Designing a minibinder for pyridoxine/pyridoxamine 5'-phosphate oxidase

An arginine in a short loop between two helices is the landmark of this site on pyridoxine/pyridoxamine 5'-phosphate oxidase from Sphingopyxis alaskensis. All structures and binding effects here are computed estimates that still need testing at the bench.

Target sequence: MRAAAVKFRTCRSTTRVPRIMTARMSDDPLALFDSWFAEARASEPNDSNAMALATATPDGRPSLRMVLLKGHGPDGFVFYTNLDSRKGGELAANPHVALLFHWKSLRRQIRIEGSVAPVDNATADAYFATRSRDSQIGAWASDQSRPLDSRATFEARFAEMQARFAGQDVPRPPRWSGWRVTPERIEFWQDRAHRLHERTLFERTAIGWTKGYLYP

Starting binder, 90 residues: MITVEILAELLEQARLDVQELGRNSSPEVRPELQAALDEYEEAYMAVTAELRRDPSSAEFKRLKKQFIRAAQKIAAFHDELNGGYDYENQ

The two are predicted to dock like this:
Amino acid sequence: MRAAAVKFRTCRSTTRVPRIMTARMSDDPLALFDSWFAEARASEPNDSNAMALATATPDGRPSLRMVLLKGHGPDGFVFYTNLDSRKGGELAANPHVALLFHWKSLRRQIRIEGSVAPVDNATADAYFATRSRDSQIGAWASDQSRPLDSRATFEARFAEMQARFAGQDVPRPPRWSGWRVTPERIEFWQDRAHRLHERTLFERTAIGWTKGYLYP
Amino acid sequence: MITVEILAELLEQARLDVQELGRNSSPEVRPELQAALDEYEEAYMAVTAELRRDPSSAEFKRLKKQFIRAAQKIAAFHDELNGGYDYENQ
Repeated sequence: MRAAAVKFRTCRSTTRVPRIMTARMSDDPLALFDSWFAEARASEPNDSNAMALATATPDGRPSLRMVLLKGHGPDGFVFYTNLDSRKGGELAANPHVALLFHWKSLRRQIRIEGSVAPVDNATADAYFATRSRDSQIGAWASDQSRPLDSRATFEARFAEMQARFAGQDVPRPPRWSGWRVTPERIEFWQDRAHRLHERTLFERTAIGWTKGYLYP
Repeated sequence: MITVEILAELLEQARLDVQELGRNSSPEVRPELQAALDEYEEAYMAVTAELRRDPSSAEFKRLKKQFIRAAQKIAAFHDELNGGYDYENQ
């Protein structure tokens, strides 16, 4: 009798609320993202915030490049770019995007699909102000993704912008700004032995998220 | 237009950057990184207190400049220590 009673009480005590904590993280993909991102910051050799950004023309021609995550939370995922670059033009014409994190040290991936909207000017101004002065000057000097005659042309533009802003703070160029991705689908991918990797898919609904699994 | 929420987000991003840089840096660099972060946190406390009191004051403008300079110091460490690895400049 005592052994059976101890088992029941121990089982209840030892299972105290791991389901509530686990269910909150496993049922809220933003909390799960935070957890996986914290692990990636501790494990990746560098640039744990690097992500692939897929964009497309309105008729569906895709392009892809690496960008850096510069904000995340309940409001979505933020990155900054030159609005006149190829990715900037595609985002303005087609707001649908995909993001991919690949954390090799943890054998993990996160895929995010959603849509973009611009960050407000106060947010973009504040972030730009925290960048190094050389990066700020580079933002003024760069016609990102456009053909460049030579490296000397870029170096001359850089020197011109240094002179233009000599002795003063560098303001944000209007074409340098950020995008916020509102996530609609988020997949967490974890490698497992025998290629039996786990794929957990969250899809946004009017009141939250549904959670499902995908075959490996 | 700048808000306490915006300033807090900038500080949080810097904390995450310093954490990652510190793990990947030599022991000799870690005290300098921590000192730069401590300075930034002090500037944050000062600028947010004055923002709540009087965002139009000359003191707020001065404290905001101090906050920005402290942030740029951390950005300079990031640029120096994280090398030039950058996929597409942002």

That arginine is target R131. Binder helix 3 lies against its loop, helix 1 runs from target A122–T130 to target R41–S48, and the C-terminal tail reaches target M66 and K87. Substitutions always name binder residues, and they carry forward only when a variant becomes the running best.

Trial 1. D79Y/Y85H/Q90L replaces an aspartate hydrogen-bonded to target S132 and two tail residues with marginal contacts. The variant's predicted engagement remains about steady, so the start stays the running best. Binder Y79 rests on target D134, and the L90 backbone hydrogen-bonds to target K87, perhaps offsetting the lost bond.

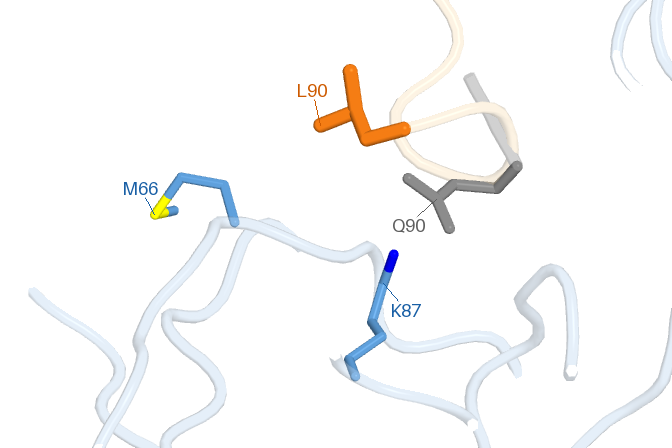
Q90L near target M66 and K87, with the old binder laid onto the new pose, the old side chain gray, the new orange and target residues blue. Throughout, dashed lines are the polar contacts of just the one model drawn; the discussion ignores those that don't recur across predictions.

Trial 2. I6E/Q13E/R23E acidifies helix 1, where I6 packs against target A122, Q13 grazes target K70, and R23 hydrogen-bonds to the backbone of target R41, A42 and E44. The set is predicted to be strongly unfavorable for binding and is dropped. The pose moves, and although E13 forms a salt bridge with target R41, E6 and E23 lose their old partners. Glutamate probably replaces neither a hydrophobic contact nor a donor to backbone carbonyls.

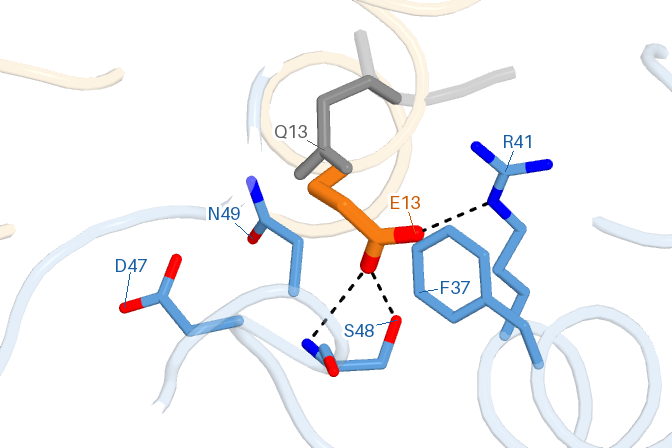
Q13E among target F37, R41, S48 and N49, with the old binder overlaid.

Trial 3. K64F/Y87P changes a helix 3 lysine with no lasting contact and a tail tyrosine lying on target A50 and M66. The computed verdict is stabilizing for binding, and this becomes the running best. Binder P87 now sits against target L68, while F64 stays off the interface. Proline may usefully stiffen the tail, though neither substitution is tested alone.

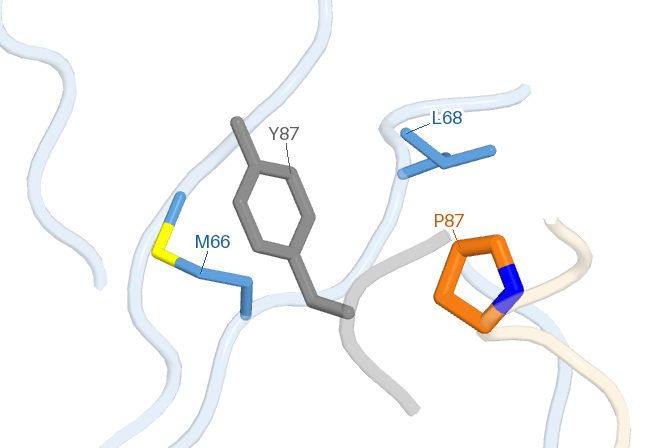
Y87P beside target M66 and L68, with the old binder overlaid.

Trial 4. I2V/I6F/L16Q/E20R alters two isoleucines near target A122, a leucine on target R41, and a glutamate bonded to the backbone of target D47 and S48. Predicted affinity falls, and the running best stands. Binder F6 takes up target A126 as L10 loses it, and R20 bonds to the target P45 backbone instead. Crowding by the ring, or loss of glutamate as an acceptor, may be responsible.

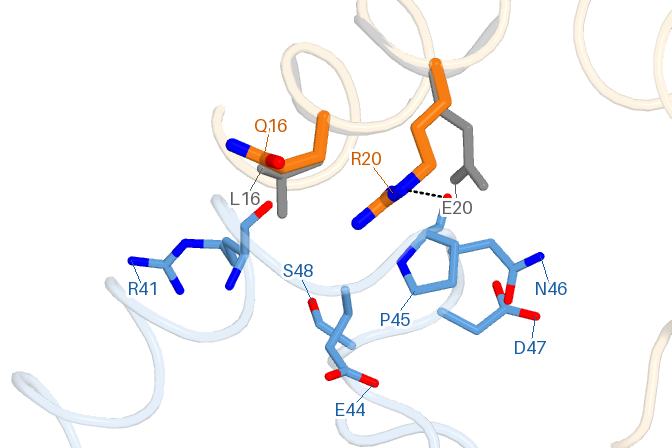
E20R/L16Q near target R41, P45, N46 and D47, with the old binder overlaid.

Trial 5. I2Y/L16D/A75S/D79T changes I2, which brushes target A126; L16, on target R41; A75, on target R131 and S132; and D79, bonded to target S132 and S135. Modelled engagement fades, and nothing is kept. In a shifted pose, D16 pairs with target R41 and S75 bonds to the target S132 backbone, but T79 loses both serine bonds. The new polar contacts may not repay the cost of shedding water.

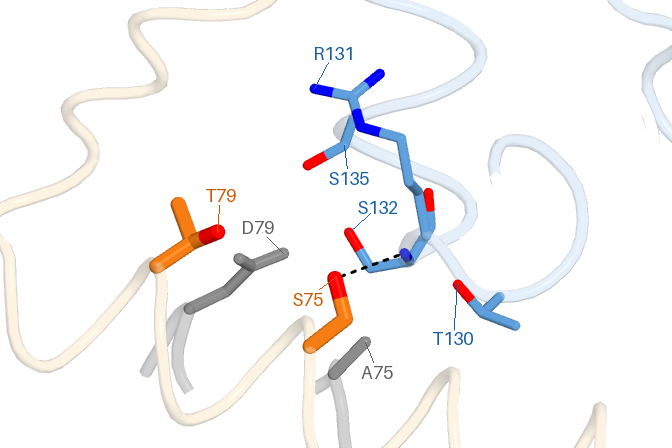
A75S/D79T against target R131, S132 and S135.

Trial 6. E9N/R15Q/Y44F replaces a glutamate skimming target K70–H72 and two residues without stable contacts. It is predicted to be slightly favorable for binding and becomes the running best. None of the new residues makes a firm contact, and binder E5 approaches the like-charged target D75, so the contacts leave the gain unexplained.

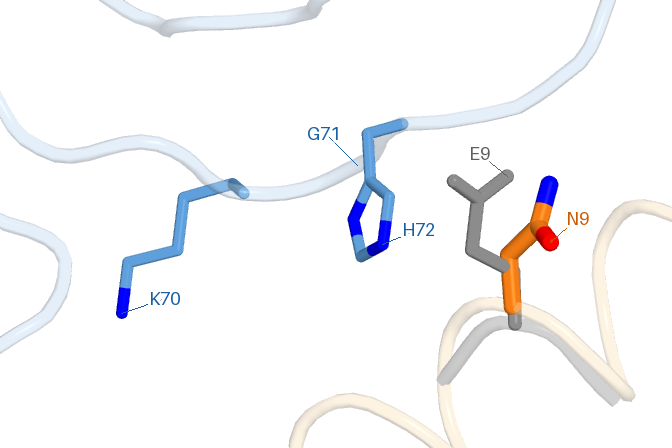
E9N near target K70, G71 and H72.

Trial 7. N24R/A71G/A75S changes an asparagine bonded to the target P45 backbone and two alanines resting on target T130–S132. The computed verdict is roughly neutral for binding, leaving the running best in place. The pose shifts, R24 keeps the backbone bond, G71 nearly loses target T130, and S75 bonds to that threonine's backbone. Lost packing and a new bond may cancel.

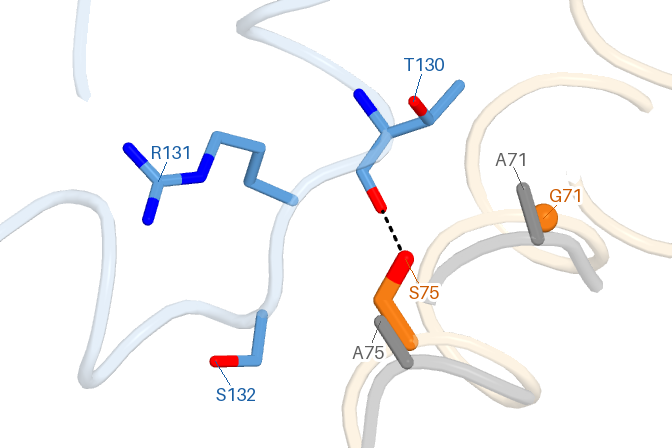
A75S/A71G beside target T130, R131 and S132.

Trial 8. P31R/A71G replaces a helix 2 proline outside the interface and the alanine on target T130. Predicted affinity holds about steady, and neither is kept. The repositioned binder brings R31 against target R2, while G71 only grazes target T130. The alanine's methyl group seems dispensable, unless the new contacts compensate.

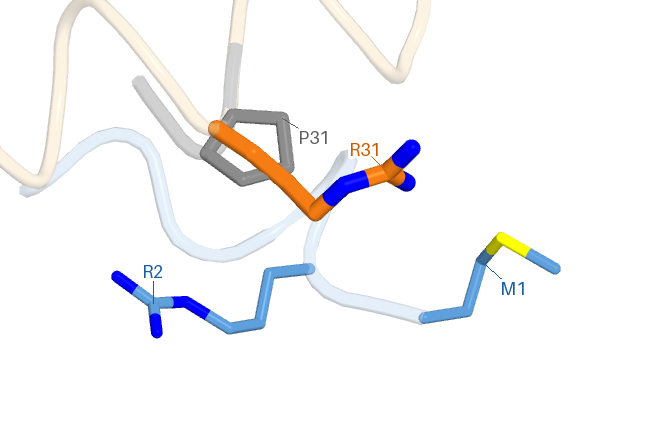
P31R near target M1 and R2.

Trial 9. Y40F/A75S alters a helix 2 tyrosine brushing target T130 and the alanine on target R131 and S132. The variant's predicted engagement weakens, so it is dropped. The pose changes, with F40 meeting target F8 and S75 bonding to the target S132 backbone. Since trial 7 tolerates S75, the cause may be F40 or the pairing.

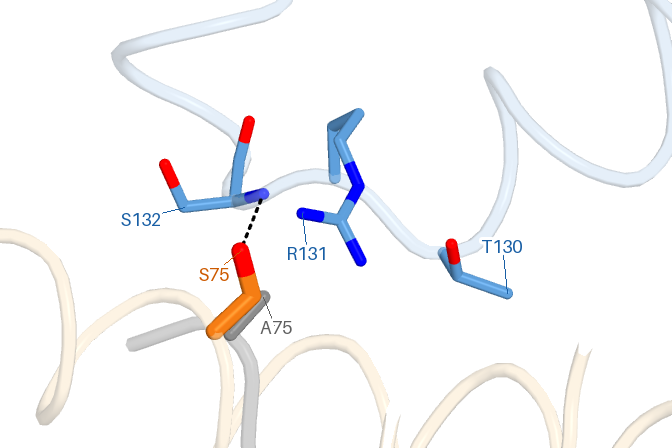
A75S against target T130, R131 and S132.

Trial 10. Q13N/G22A/N24R/D38A changes Q13, packed against target K70; N24, bonded to the target P45 backbone; and two noncontacting residues. The set is predicted to be slightly favorable for binding and becomes the running best. As the pose adjusts, N13 adds a bond to the target K70 backbone, while R24 makes only faint contact. The shorter amide may fit better, and the alanines may steady their helices.

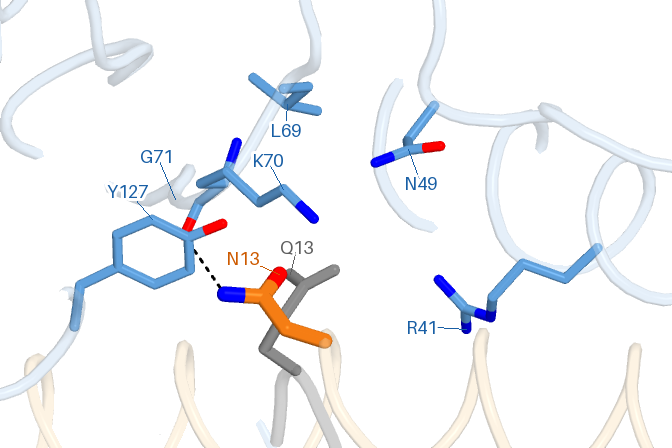
Q13N near target L69, K70, G71 and Y127.

Trial 11. A8D/E12W/N13M/D86E alters A8, which grazes target V17 and R19; E12, salt-bridged to target R16 and R41; N13, bonded to target K70; and D86, held by target R131 and S135. The computed verdict is destabilizing for binding, and the running best stands. In a new pose, D8 pairs with target R9, W12 spreads over target F37 and L69–H72, and E86 keeps its salt bridge. Added packing may not repay the polar bonds lost at binder positions 12, 13 and 86.

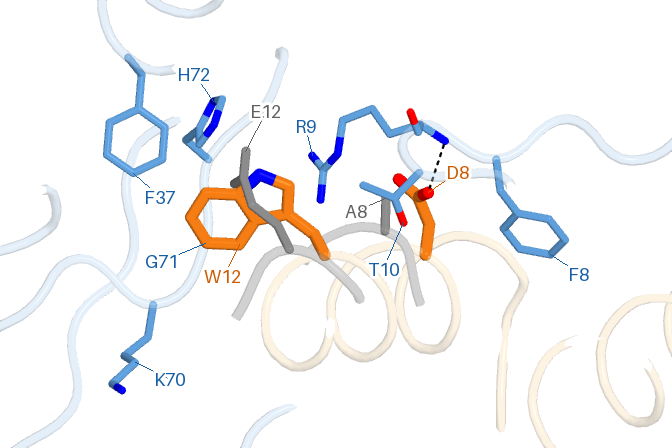
E12W/A8D among target F8, R9, F37 and H72.

Trial 12. L16A/F44Y changes the leucine on target R41 and N49 and a phenylalanine now touching target T15. Expected affinity hardly moves, and the pair is not kept. Both contacts largely disappear, but in the shifted pose binder R23 regains the target E44 backbone. Leucine's bulk therefore seems optional.

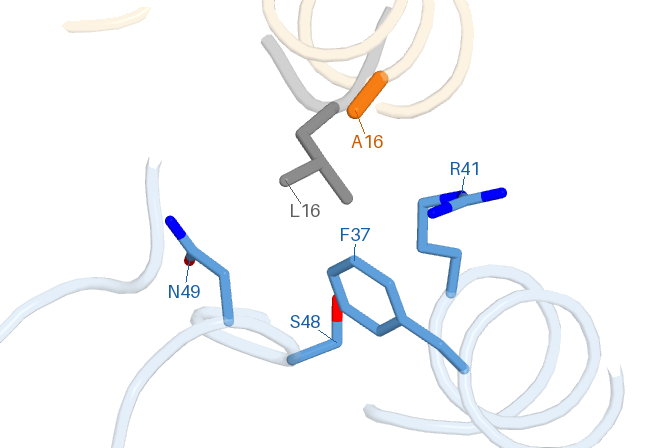
L16A beside target F37, R41 and N49.

Trial 13. M1L/D86E replaces a methionine skimming target A122 and the aspartate engaging target R131 and S135. Predicted engagement remains about level, so the running best is unchanged. Although the pose moves, E86 preserves both the salt bridge and the hydrogen bond. Either acid apparently serves, suggesting that trial 11's loss arises elsewhere.

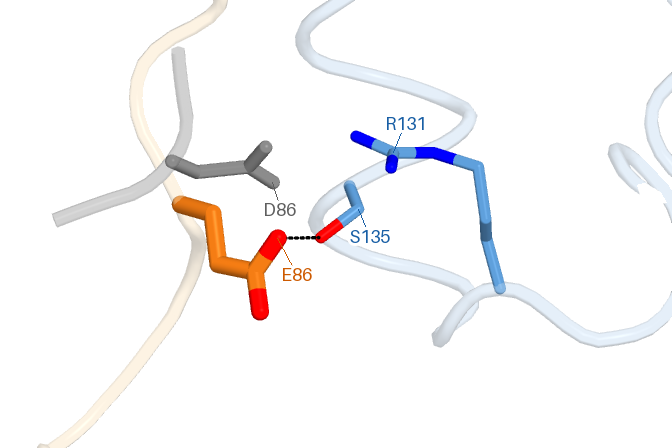
D86E near target R131 and S135, with the old binder overlaid.

Trial 14. Q34D/A71G/A75S changes a noncontacting helix 2 glutamine and the alanines on target T130–S132. It is predicted to be slightly favorable for binding and becomes the running best. Binder S75 bonds to the target T130 backbone, and the pose shift brings N9 to the backbone of target K70 and R23 to that of target R41 and E44. The same alanine substitutions belong to a neutral variant in trial 7, so D34 or the surrounding sequence may matter.

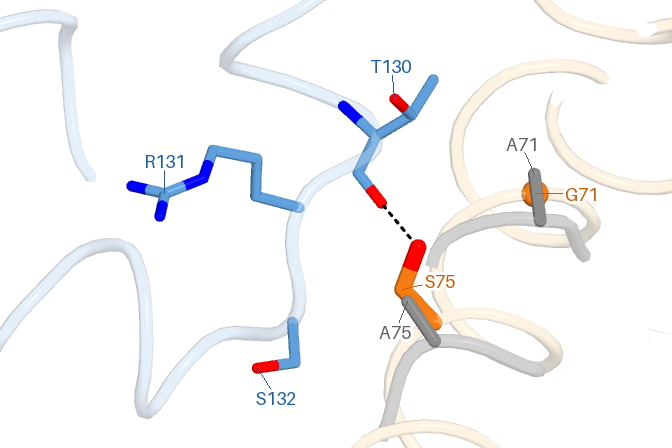
A75S/A71G against target T130, R131 and S132.

The overall best combines trials 3, 6, 10 and 14 and is predicted to bind far better than the start.

Final sequence: MITVEILANLLENAQLDVQELARRSSPEVRPELDAALAEYEEAFMAVTAELRRDPSSAEFKRLFKQFIRAGQKISAFHDELNGGYDPENQ

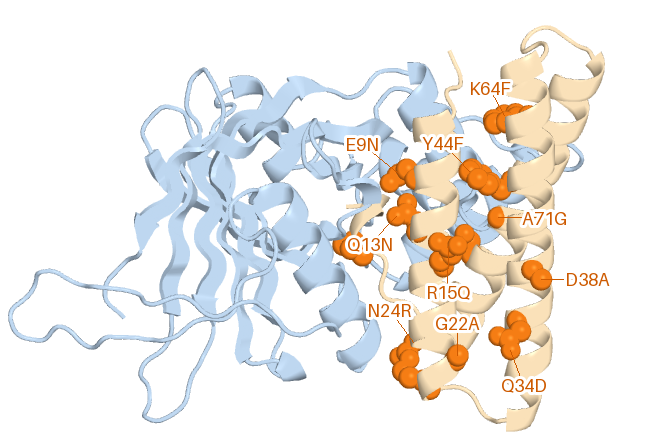
The final complex, with the target pale blue, the binder pale orange and side chains that differ from the start as orange spheres.

On binder helix 1, the predictions favor aliphatic I6 and L10 against target A122–T130, followed along the target surface by side chains that hydrogen-bond to exposed backbone. Small amides at 9 and 13 meet target K70, E20 meets target D47, and R23 meets target R41 and E44.

On helix 3, the favored design sets I68 against target A129 and polar Q72, S75 and D79 around the target R131 loop, though serine's value depends on context. In the tail, P87 lies on target L68, while an acid at 86, E88 and N89 surround target R131.

The predictions disfavor the acidic set I6E/Q13E/R23E most strongly. They also argue against an aromatic ring at binder position 6, polar residues at 16, charge reversal at 20, hydrophobic replacements at 12 and 13, and Y40F paired with A75S. Each caution is an inference, because these substitutions appear only in combination.